Mutation review of a minibinder against a MaoC-like domain-containing protein

The target is a MaoC-like domain-containing protein from Actinomycetota.

Target sequence: MSGSGIELHDSLKERFGFDRGIVRSYRTTFGEVDPRAPMPDDVVKERLVELGDETTNSVGTGRTWVIDVERRTSKGALVSIERWSMFGYPSNSARAEREPSATSSEPTTEIAIDELLITEEFVRSSATANGVTVAVHHDSSAARAAGARDIFLDTATQIALFRTRAEALLGNDRRVSSVELRMRAPICAGDTISFVTDGSAAVTDPDGARLELRLRAVVGGVTVSTAVVAFGP

Starting binder sequence: SNEEKARALIDEASRAAGVTIDADIKEFVLVALIKGREKGSLEFDVNTEDYLIDVEYSDGRLTITVTNKKTGKTSRKSVELD

Co-folded model of the target and the binder:
Amino acid sequence: MSGSGIELHDSLKERFGFDRGIVRSYRTTFGEVDPRAPMPDDVVKERLVELGDETTNSVGTGRTWVIDVERRTSKGALVSIERWSMFGYPSNSARAEREPSATSSEPTTEIAIDELLITEEFVRSSATANGVTVAVHHDSSAARAAGARDIFLDTATQIALFRTRAEALLGNDRRVSSVELRMRAPICAGDTISFVTDGSAAVTDPDGARLELRLRAVVGGVTVSTAVVAFGP
Amino acid sequence: SNEEKARALIDEASRAAGVTIDADIKEFVLVALIKGREKGSLEFDVNTEDYLIDVEYSDGRLTITVTNKKTGKTSRKSVELD
Repeated sequence: MSGSGIELHDSLKERFGFDRGIVRSYRTTFGEVDPRAPMPDDVVKERLVELGDETTNSVGTGRTWVIDVERRTSKGALVSIERWSMFGYPSNSARAEREPSATSSEPTTEIAIDELLITEEFVRSSATANGVTVAVHHDSSAARAAGARDIFLDTATQIALFRTRAEALLGNDRRVSSVELRMRAPICAGDTISFVTDGSAAVTDPDGARLELRLRAVVGGVTVSTAVVAFGP
Repeated sequence: SNEEKARALIDEASRAAGVTIDADIKEFVLVALIKGREKGSLEFDVNTEDYLIDVEYSDGRLTITVTNKKTGKTSRKSVELD
């Protein structure tokens, strides 16, 4: 079953006979329109950017694919391009051995940003505001059947949480151009997120116009999501 | 059949643009088209390093546009489906 609401993803799963799919990473590149909830008259176009060969990883044997979802206003202004990097596979496929987790003893300097308690109401209302109807974000039984402890944050909500914090750290003179999210575990109702950064920023453009800031969402001492927030062109 | 017509159209458009479309991508386009026809209209594209395939279906007409990214050559072909 598709959890993404992306028609090409569903078609790829059907083409290969896959009953499972996971999001490997997700990137939103923002257009000139200020970030906002989807509107009914937005024009959405899906684009298959990459279809990988068969590969085996820790969850199964299947294929990766990359789909861009372009959203424009009814007048043609770009709202965003969402890049979904996904892995589809059959539930009974062969798995690779999981790499041992890196030890948590790595010495790092962390800069605490803030904490946020994630309530059931927040999970449901934020998903609704983003037009996300997928059951795992609304129905505890569906989320548990999918292997999560409870309902959990949708992807767009995580993007917004990281974007807001990155903007607060770097001030209002810089425009966020993209957020790239990697989700390692669901952030469920009842979790308290500790947002942290290592304080580093990387210039990714020879002109010095583009900076990247790395943030992490930590629950119970475990990094559950990471984000790279880019500022500039 | 509509599948045979669509497959022939994809092959014709790719040949005219000088593009070899990966077999897995061609079969995916066919599956996506079949699902999209159930809804009455469909538009999507496939944008790889070597080529762009734009797929449009409305009012019973399938249009495939293939662009060869190496040469810039574009081929646009249409067929009516049942």

All structures and outcomes described here are a model's predictions, plausible but untested by experiment.

Round 1. Binder aspartate 54, which forms a salt bridge from the second strand to target Lys45, is mutated to phenylalanine. The calculation disfavors the change and gives no reliable placement of the binder. A large hydrophobic ring probably suits this charged neighborhood less well than a small polar group. The starting design remains the parent sequence.

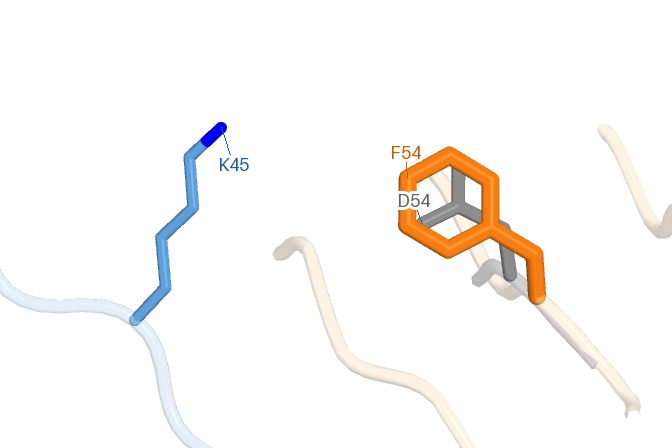
Binder aspartate 54 (gray) to phenylalanine (orange), with target Lys45 (blue). Only one of the repeated predictions is pictured each time, with dashes for its possible hydrogen bonds; the text goes by what most predictions agree on, which may be fewer bonds.

Round 2. On the binder's second helix, lysine 35 changes to arginine. The lysine rests against target Ser11 and pairs with Glu14. The result is a large predicted gain, and Arg35 enters the parent sequence. The arginine keeps those contacts and adds a salt bridge to target Glu7, packing against Asp10 and a hydrogen bond to Ser11. Its broad guanidinium group likely spans this acidic face of the target helix better than lysine's single amine.

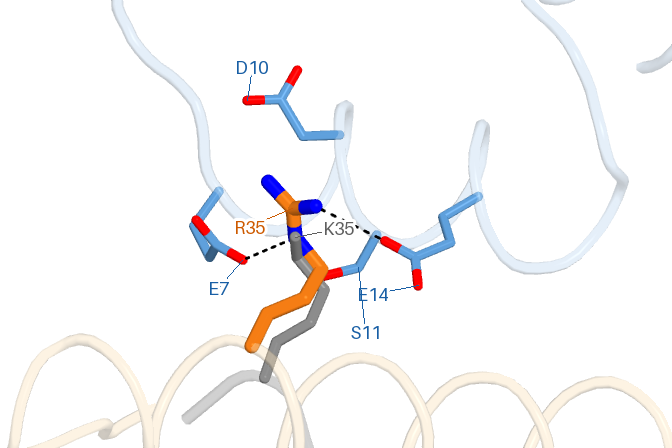
Binder lysine 35 to arginine, with target Glu7, Asp10, Ser11 and Glu14.

Round 3. Phenylalanine 44, on the binder's first strand and in contact with target Leu8, is mutated to histidine. The variant is predicted to bind far more weakly and is dropped. The model cannot settle on a bound arrangement, but a plausible cause is that the smaller, polar ring is a poor partner for leucine.

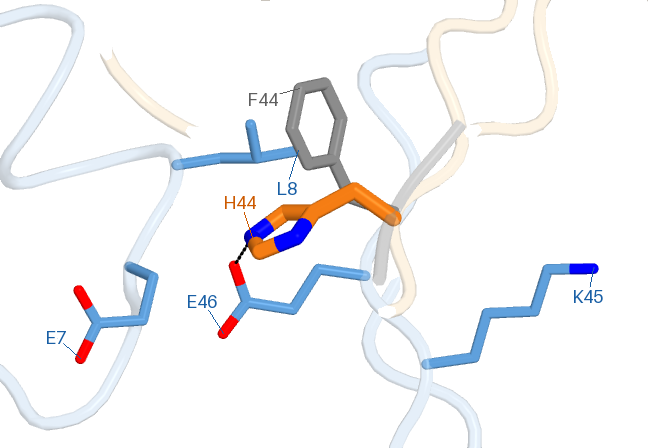
Binder phenylalanine 44 to histidine, with target Glu7, Leu8, Lys45 and Glu46.

Round 4. Binder phenylalanine 28 changes to tyrosine. The original ring extends from the second helix to lie among target Leu8, Ser11, Leu12 and Leu48. This is a much poorer predicted binder, and the parent sequence stands. No trustworthy complex emerges, though the added hydroxyl may crowd this largely hydrophobic site or be buried without a hydrogen-bond partner.

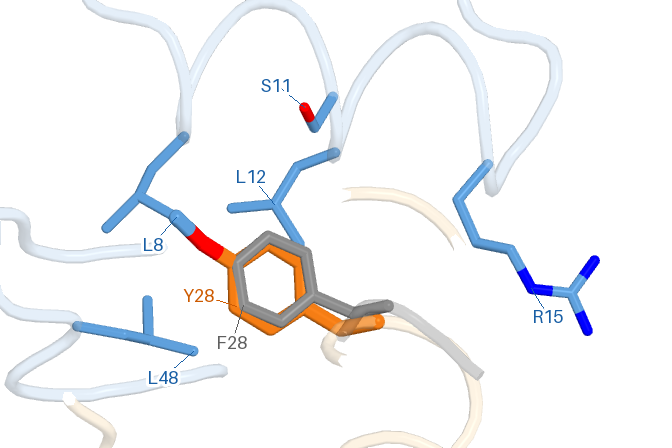
Binder phenylalanine 28 to tyrosine, with target Leu8, Ser11, Leu12, Arg15 and Leu48.

Round 5. On the binder's first strand, aspartate 45 is mutated to glutamine. Its side chain forms salt bridges with target Lys45 and Arg47, while its backbone hydrogen-bonds to those of target Glu46 and Leu48. The outcome is a predicted loss, so the aspartate stays. Glutamine preserves the backbone pairing and hydrogen-bonds to target Arg47, but the salt bridges disappear, as does the one between binder Asp54 and target Lys45. Negative charge appears to matter beside these basic residues.

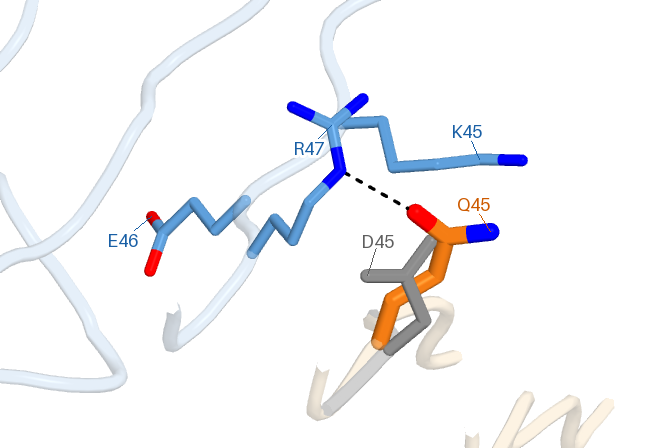
Binder aspartate 45 to glutamine, with target Lys45, Glu46 and Arg47.

Round 6. Alanine 32 of the binder's second helix, which only grazes target Leu8 and Ser11, changes to arginine. The calculation strongly disfavors the mutation, and it is discarded. The binder's position becomes uncertain, possibly because there is too little room for a long side chain where the helices meet.

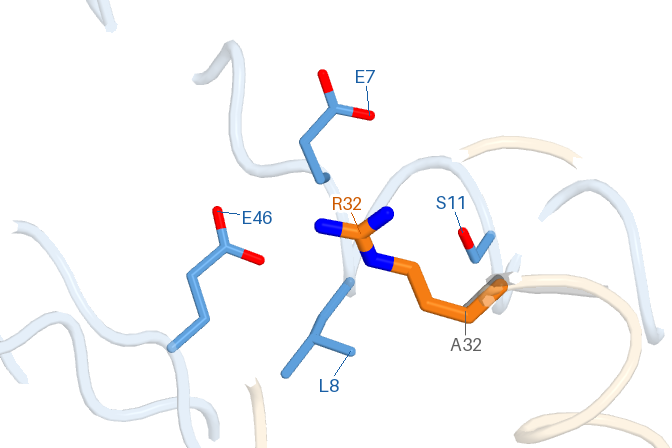
Binder alanine 32 to arginine, with target Glu7, Leu8, Ser11 and Glu46.

Round 7. Binder asparagine 47 is mutated to glutamate. This first-strand residue lies against target Arg47 and shares a backbone hydrogen bond with target Leu48. The variant is predicted to bind more tightly and becomes the parent sequence. Glutamate retains both interactions and adds a salt bridge to target Arg47, so better charge matching along the paired strands is the likely reason.

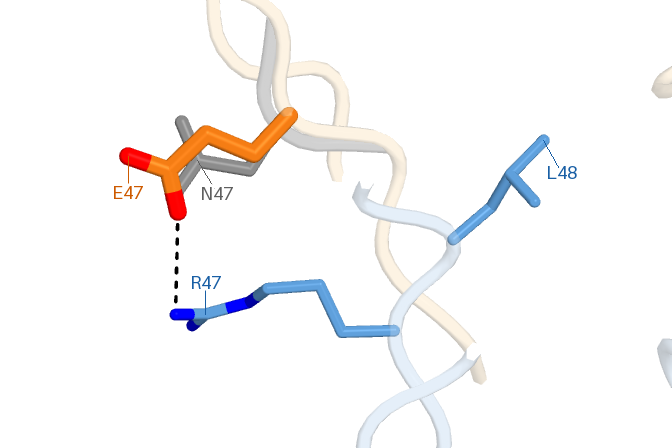
Binder asparagine 47 to glutamate, with target Arg47 and Leu48.

Round 8. Four binder mutations come together: isoleucine 34 to arginine on the second helix, glutamate 43 to aspartate on the first strand, and leucine 52 to phenylalanine and aspartate 54 to asparagine on the second strand. Beforehand, Ile34 has no lasting target contact, Glu43 and Asp54 both pair with target Lys45, and Leu52 brushes target Arg47. The calculation favors the set, and all four are carried forward. Arg34 gains a salt bridge to target Glu14, and Asp43 maintains the one to Lys45. Asn54 is left with only faint contact to that lysine, while Phe52 stays at the fringe of target Arg47. The new charge pair may outweigh the lost one, but no single mutation can be credited.

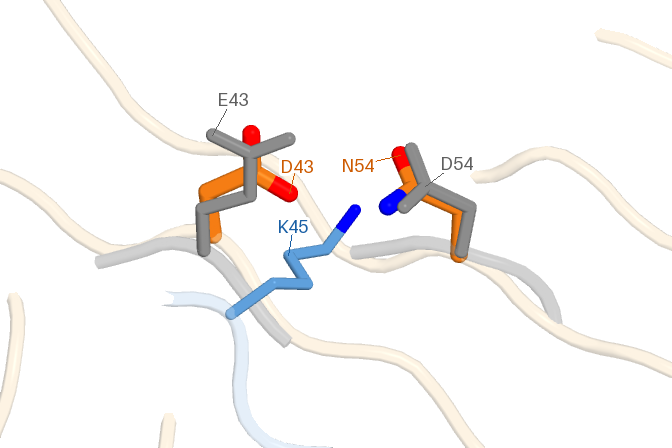
Binder glutamate 43 to aspartate and aspartate 54 to asparagine, with target Lys45.

Round 9. Threonine 74, on the binder's fourth strand and clear of the target, changes to valine. Predicted binding is about the same, and the mutation is not kept. Valine is also out of reach, which probably explains why exchanging a hydroxyl for a methyl matters little.

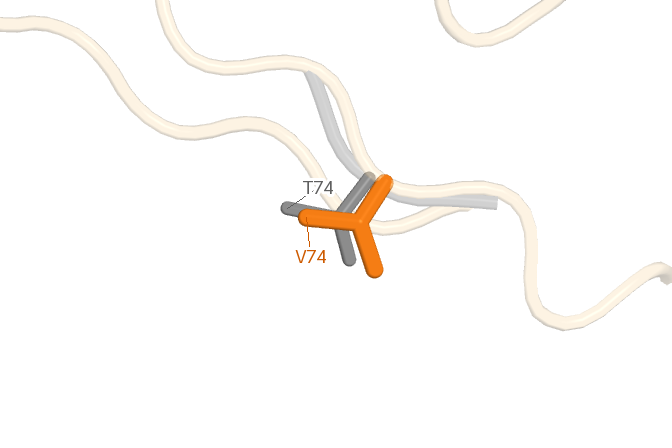
Binder threonine 74 to valine, with no target residue near enough to show.

Round 10. The neighboring binder residue, serine 75, also lacks target contact and is mutated to alanine. The calculation shows no real preference, so serine stays. Alanine gains no partner, and the hydroxyl seems to contribute nothing to the interface.

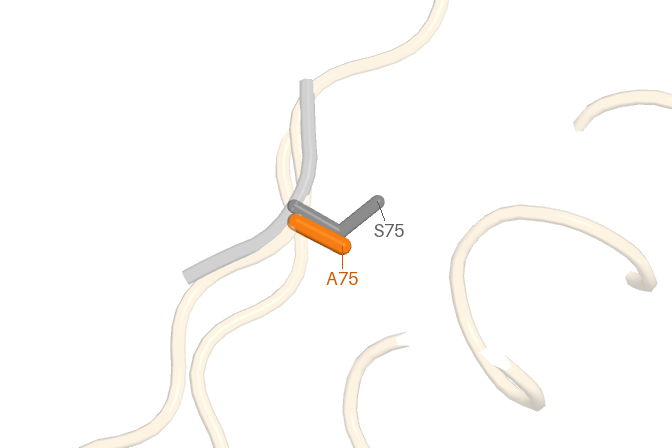
Binder serine 75 to alanine, with no target residue in range.

Round 11. Lysine 70, in a binder loop away from the target, changes to alanine. The variant is a comparable predicted binder and is set aside. Alanine makes no contact either, and the removed charge is presumably too distant to matter.

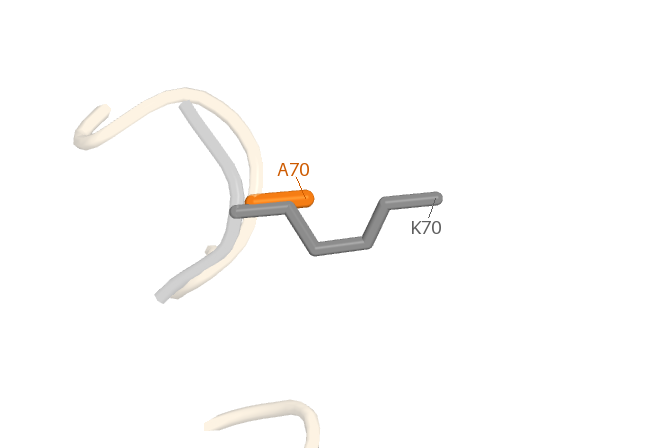
Binder lysine 70 to alanine, with no target residue close by.

Round 12. On the binder's first helix, glutamate 12, which does not engage the target, is mutated to alanine. There is no appreciable predicted gain or loss, and the parent sequence is retained. Alanine also stays off the interface and likely suits the helix well enough.

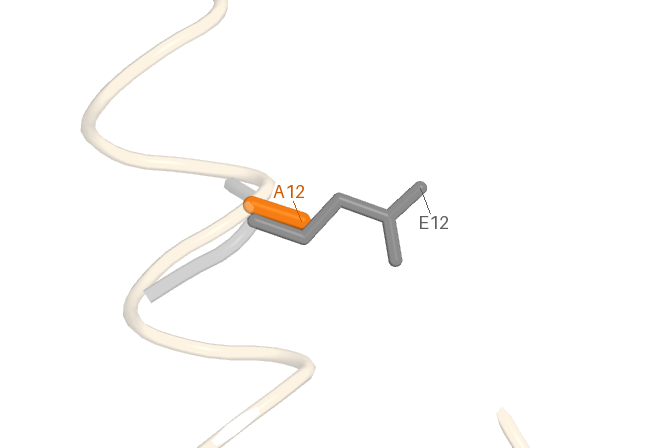
Binder glutamate 12 to alanine, with the target too distant to draw.

Round 13. Binder leucine 42, a first-strand residue without a consistent target partner, changes to isoleucine. Predicted binding is essentially unchanged, so leucine remains. Isoleucine just reaches target Glu7, but a glancing contact between a hydrocarbon and an acidic residue probably offers little.

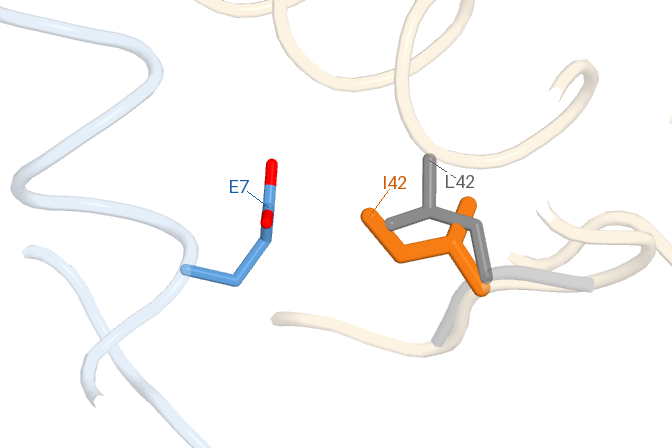
Binder leucine 42 to isoleucine, with target Glu7.

Round 14. Binder phenylalanine 28, still seated among target Leu8, Ser11, Leu12 and Leu48, is mutated to leucine. The calculation puts it about level with the parent sequence, which keeps phenylalanine. Leucine holds on to target Ser11 and Leu12 but no longer packs against Leu8 or Leu48, so the contacts alone do not explain the tie. Taken with the tyrosine result, this suggests that a nonpolar side chain that fits matters more than aromaticity.

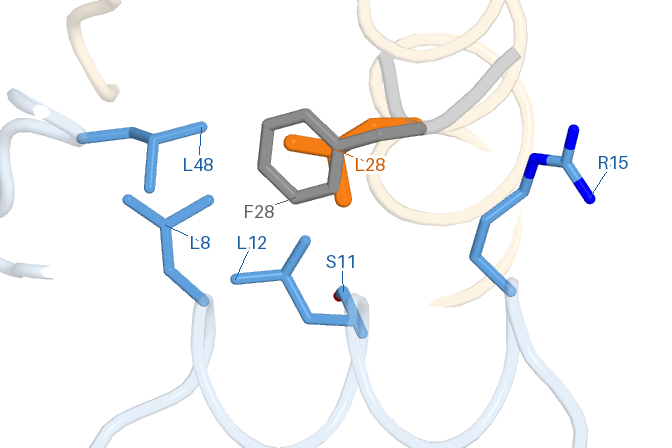
Binder phenylalanine 28 to leucine, with target Leu8, Ser11, Leu12, Arg15 and Leu48.

Round 15. Binder alanine 32, now in light contact with only target Ser11, changes to leucine. The variant is predicted to bind more weakly and is not adopted. Leucine presses against target Leu8 and Ser11, while binder Ile25 picks up target Leu51 and binder Phe44 picks up target Glu7 and Glu46. These added contacts do not account for a loss. As with arginine, the extra bulk may push the binder out of its preferred fit.

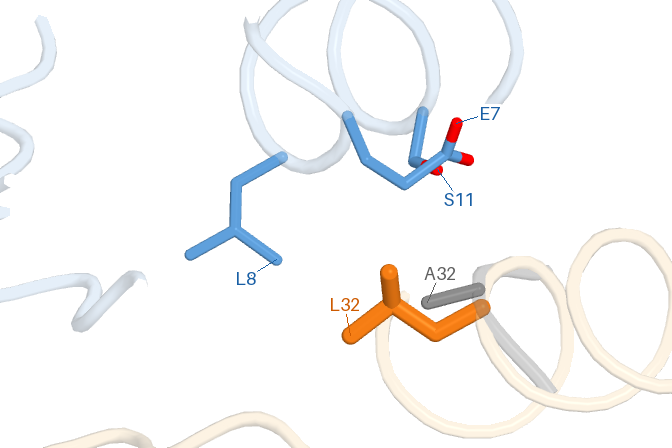
Binder alanine 32 to leucine, with target Glu7, Leu8 and Ser11.

Round 16. Glutamate 27, which lies along target Arg15 from the binder's second helix, is mutated to lysine. The change is roughly neutral in the calculation, and glutamate is kept. Lysine preserves the packing despite bringing a like charge close to Arg15. The glutamate forms no salt bridge there, so this position may contribute mainly through its carbon chain.

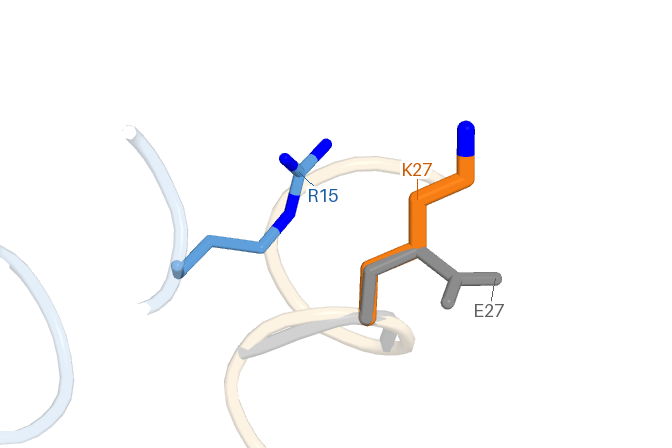
Binder glutamate 27 to lysine, with target Arg15.

The best design overall is the parent sequence from round 8. It differs from the start by Arg34, Arg35, Asp43, Glu47, Phe52 and Asn54, and is a far better predicted binder, with a confidently modelled interface.

Final binder sequence: SNEEKARALIDEASRAAGVTIDADIKEFVLVALRRGREKGSLDFDVETEDYFINVEYSDGRLTITVTNKKTGKTSRKSVELD

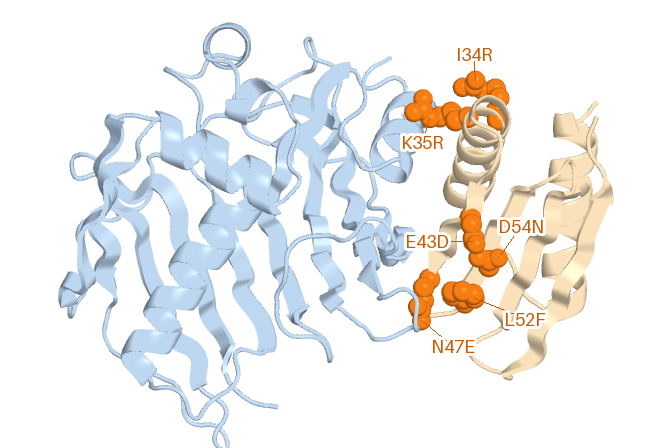
The final complex, with the target in pale blue, the binder in pale orange and the side chains changed from the start as orange spheres.

The predictions favor a binder that presents a helix and a strand, with a hydrophobic center flanked by complementary charges. At the center, binder Phe28, Phe44 and Val46 cover target Leu8, Leu12 and Leu48, and leucine is tolerated at position 28. Along the helix, binder Arg34, Arg35 and Lys39 meet the acidic patch of target Glu7 and Glu14, with the clearest evidence for Arg35. Binder Asp24 pairs with target Arg15 and Arg63, while binder Glu27 and Val31 pack against Arg15. The strand bonds to the backbone of target Glu46 and Leu48 and offers acidic side chains at binder positions 43, 45 and 47 to target Lys45 and Arg47, with single mutations supporting the charge at 45 and 47.

The predictions argue against more polar rings at binder positions 28 and 44, bulky replacements for Ala32, loss of the charge at 45, and phenylalanine at 54. The mutations tried away from the interface bring no predicted benefit.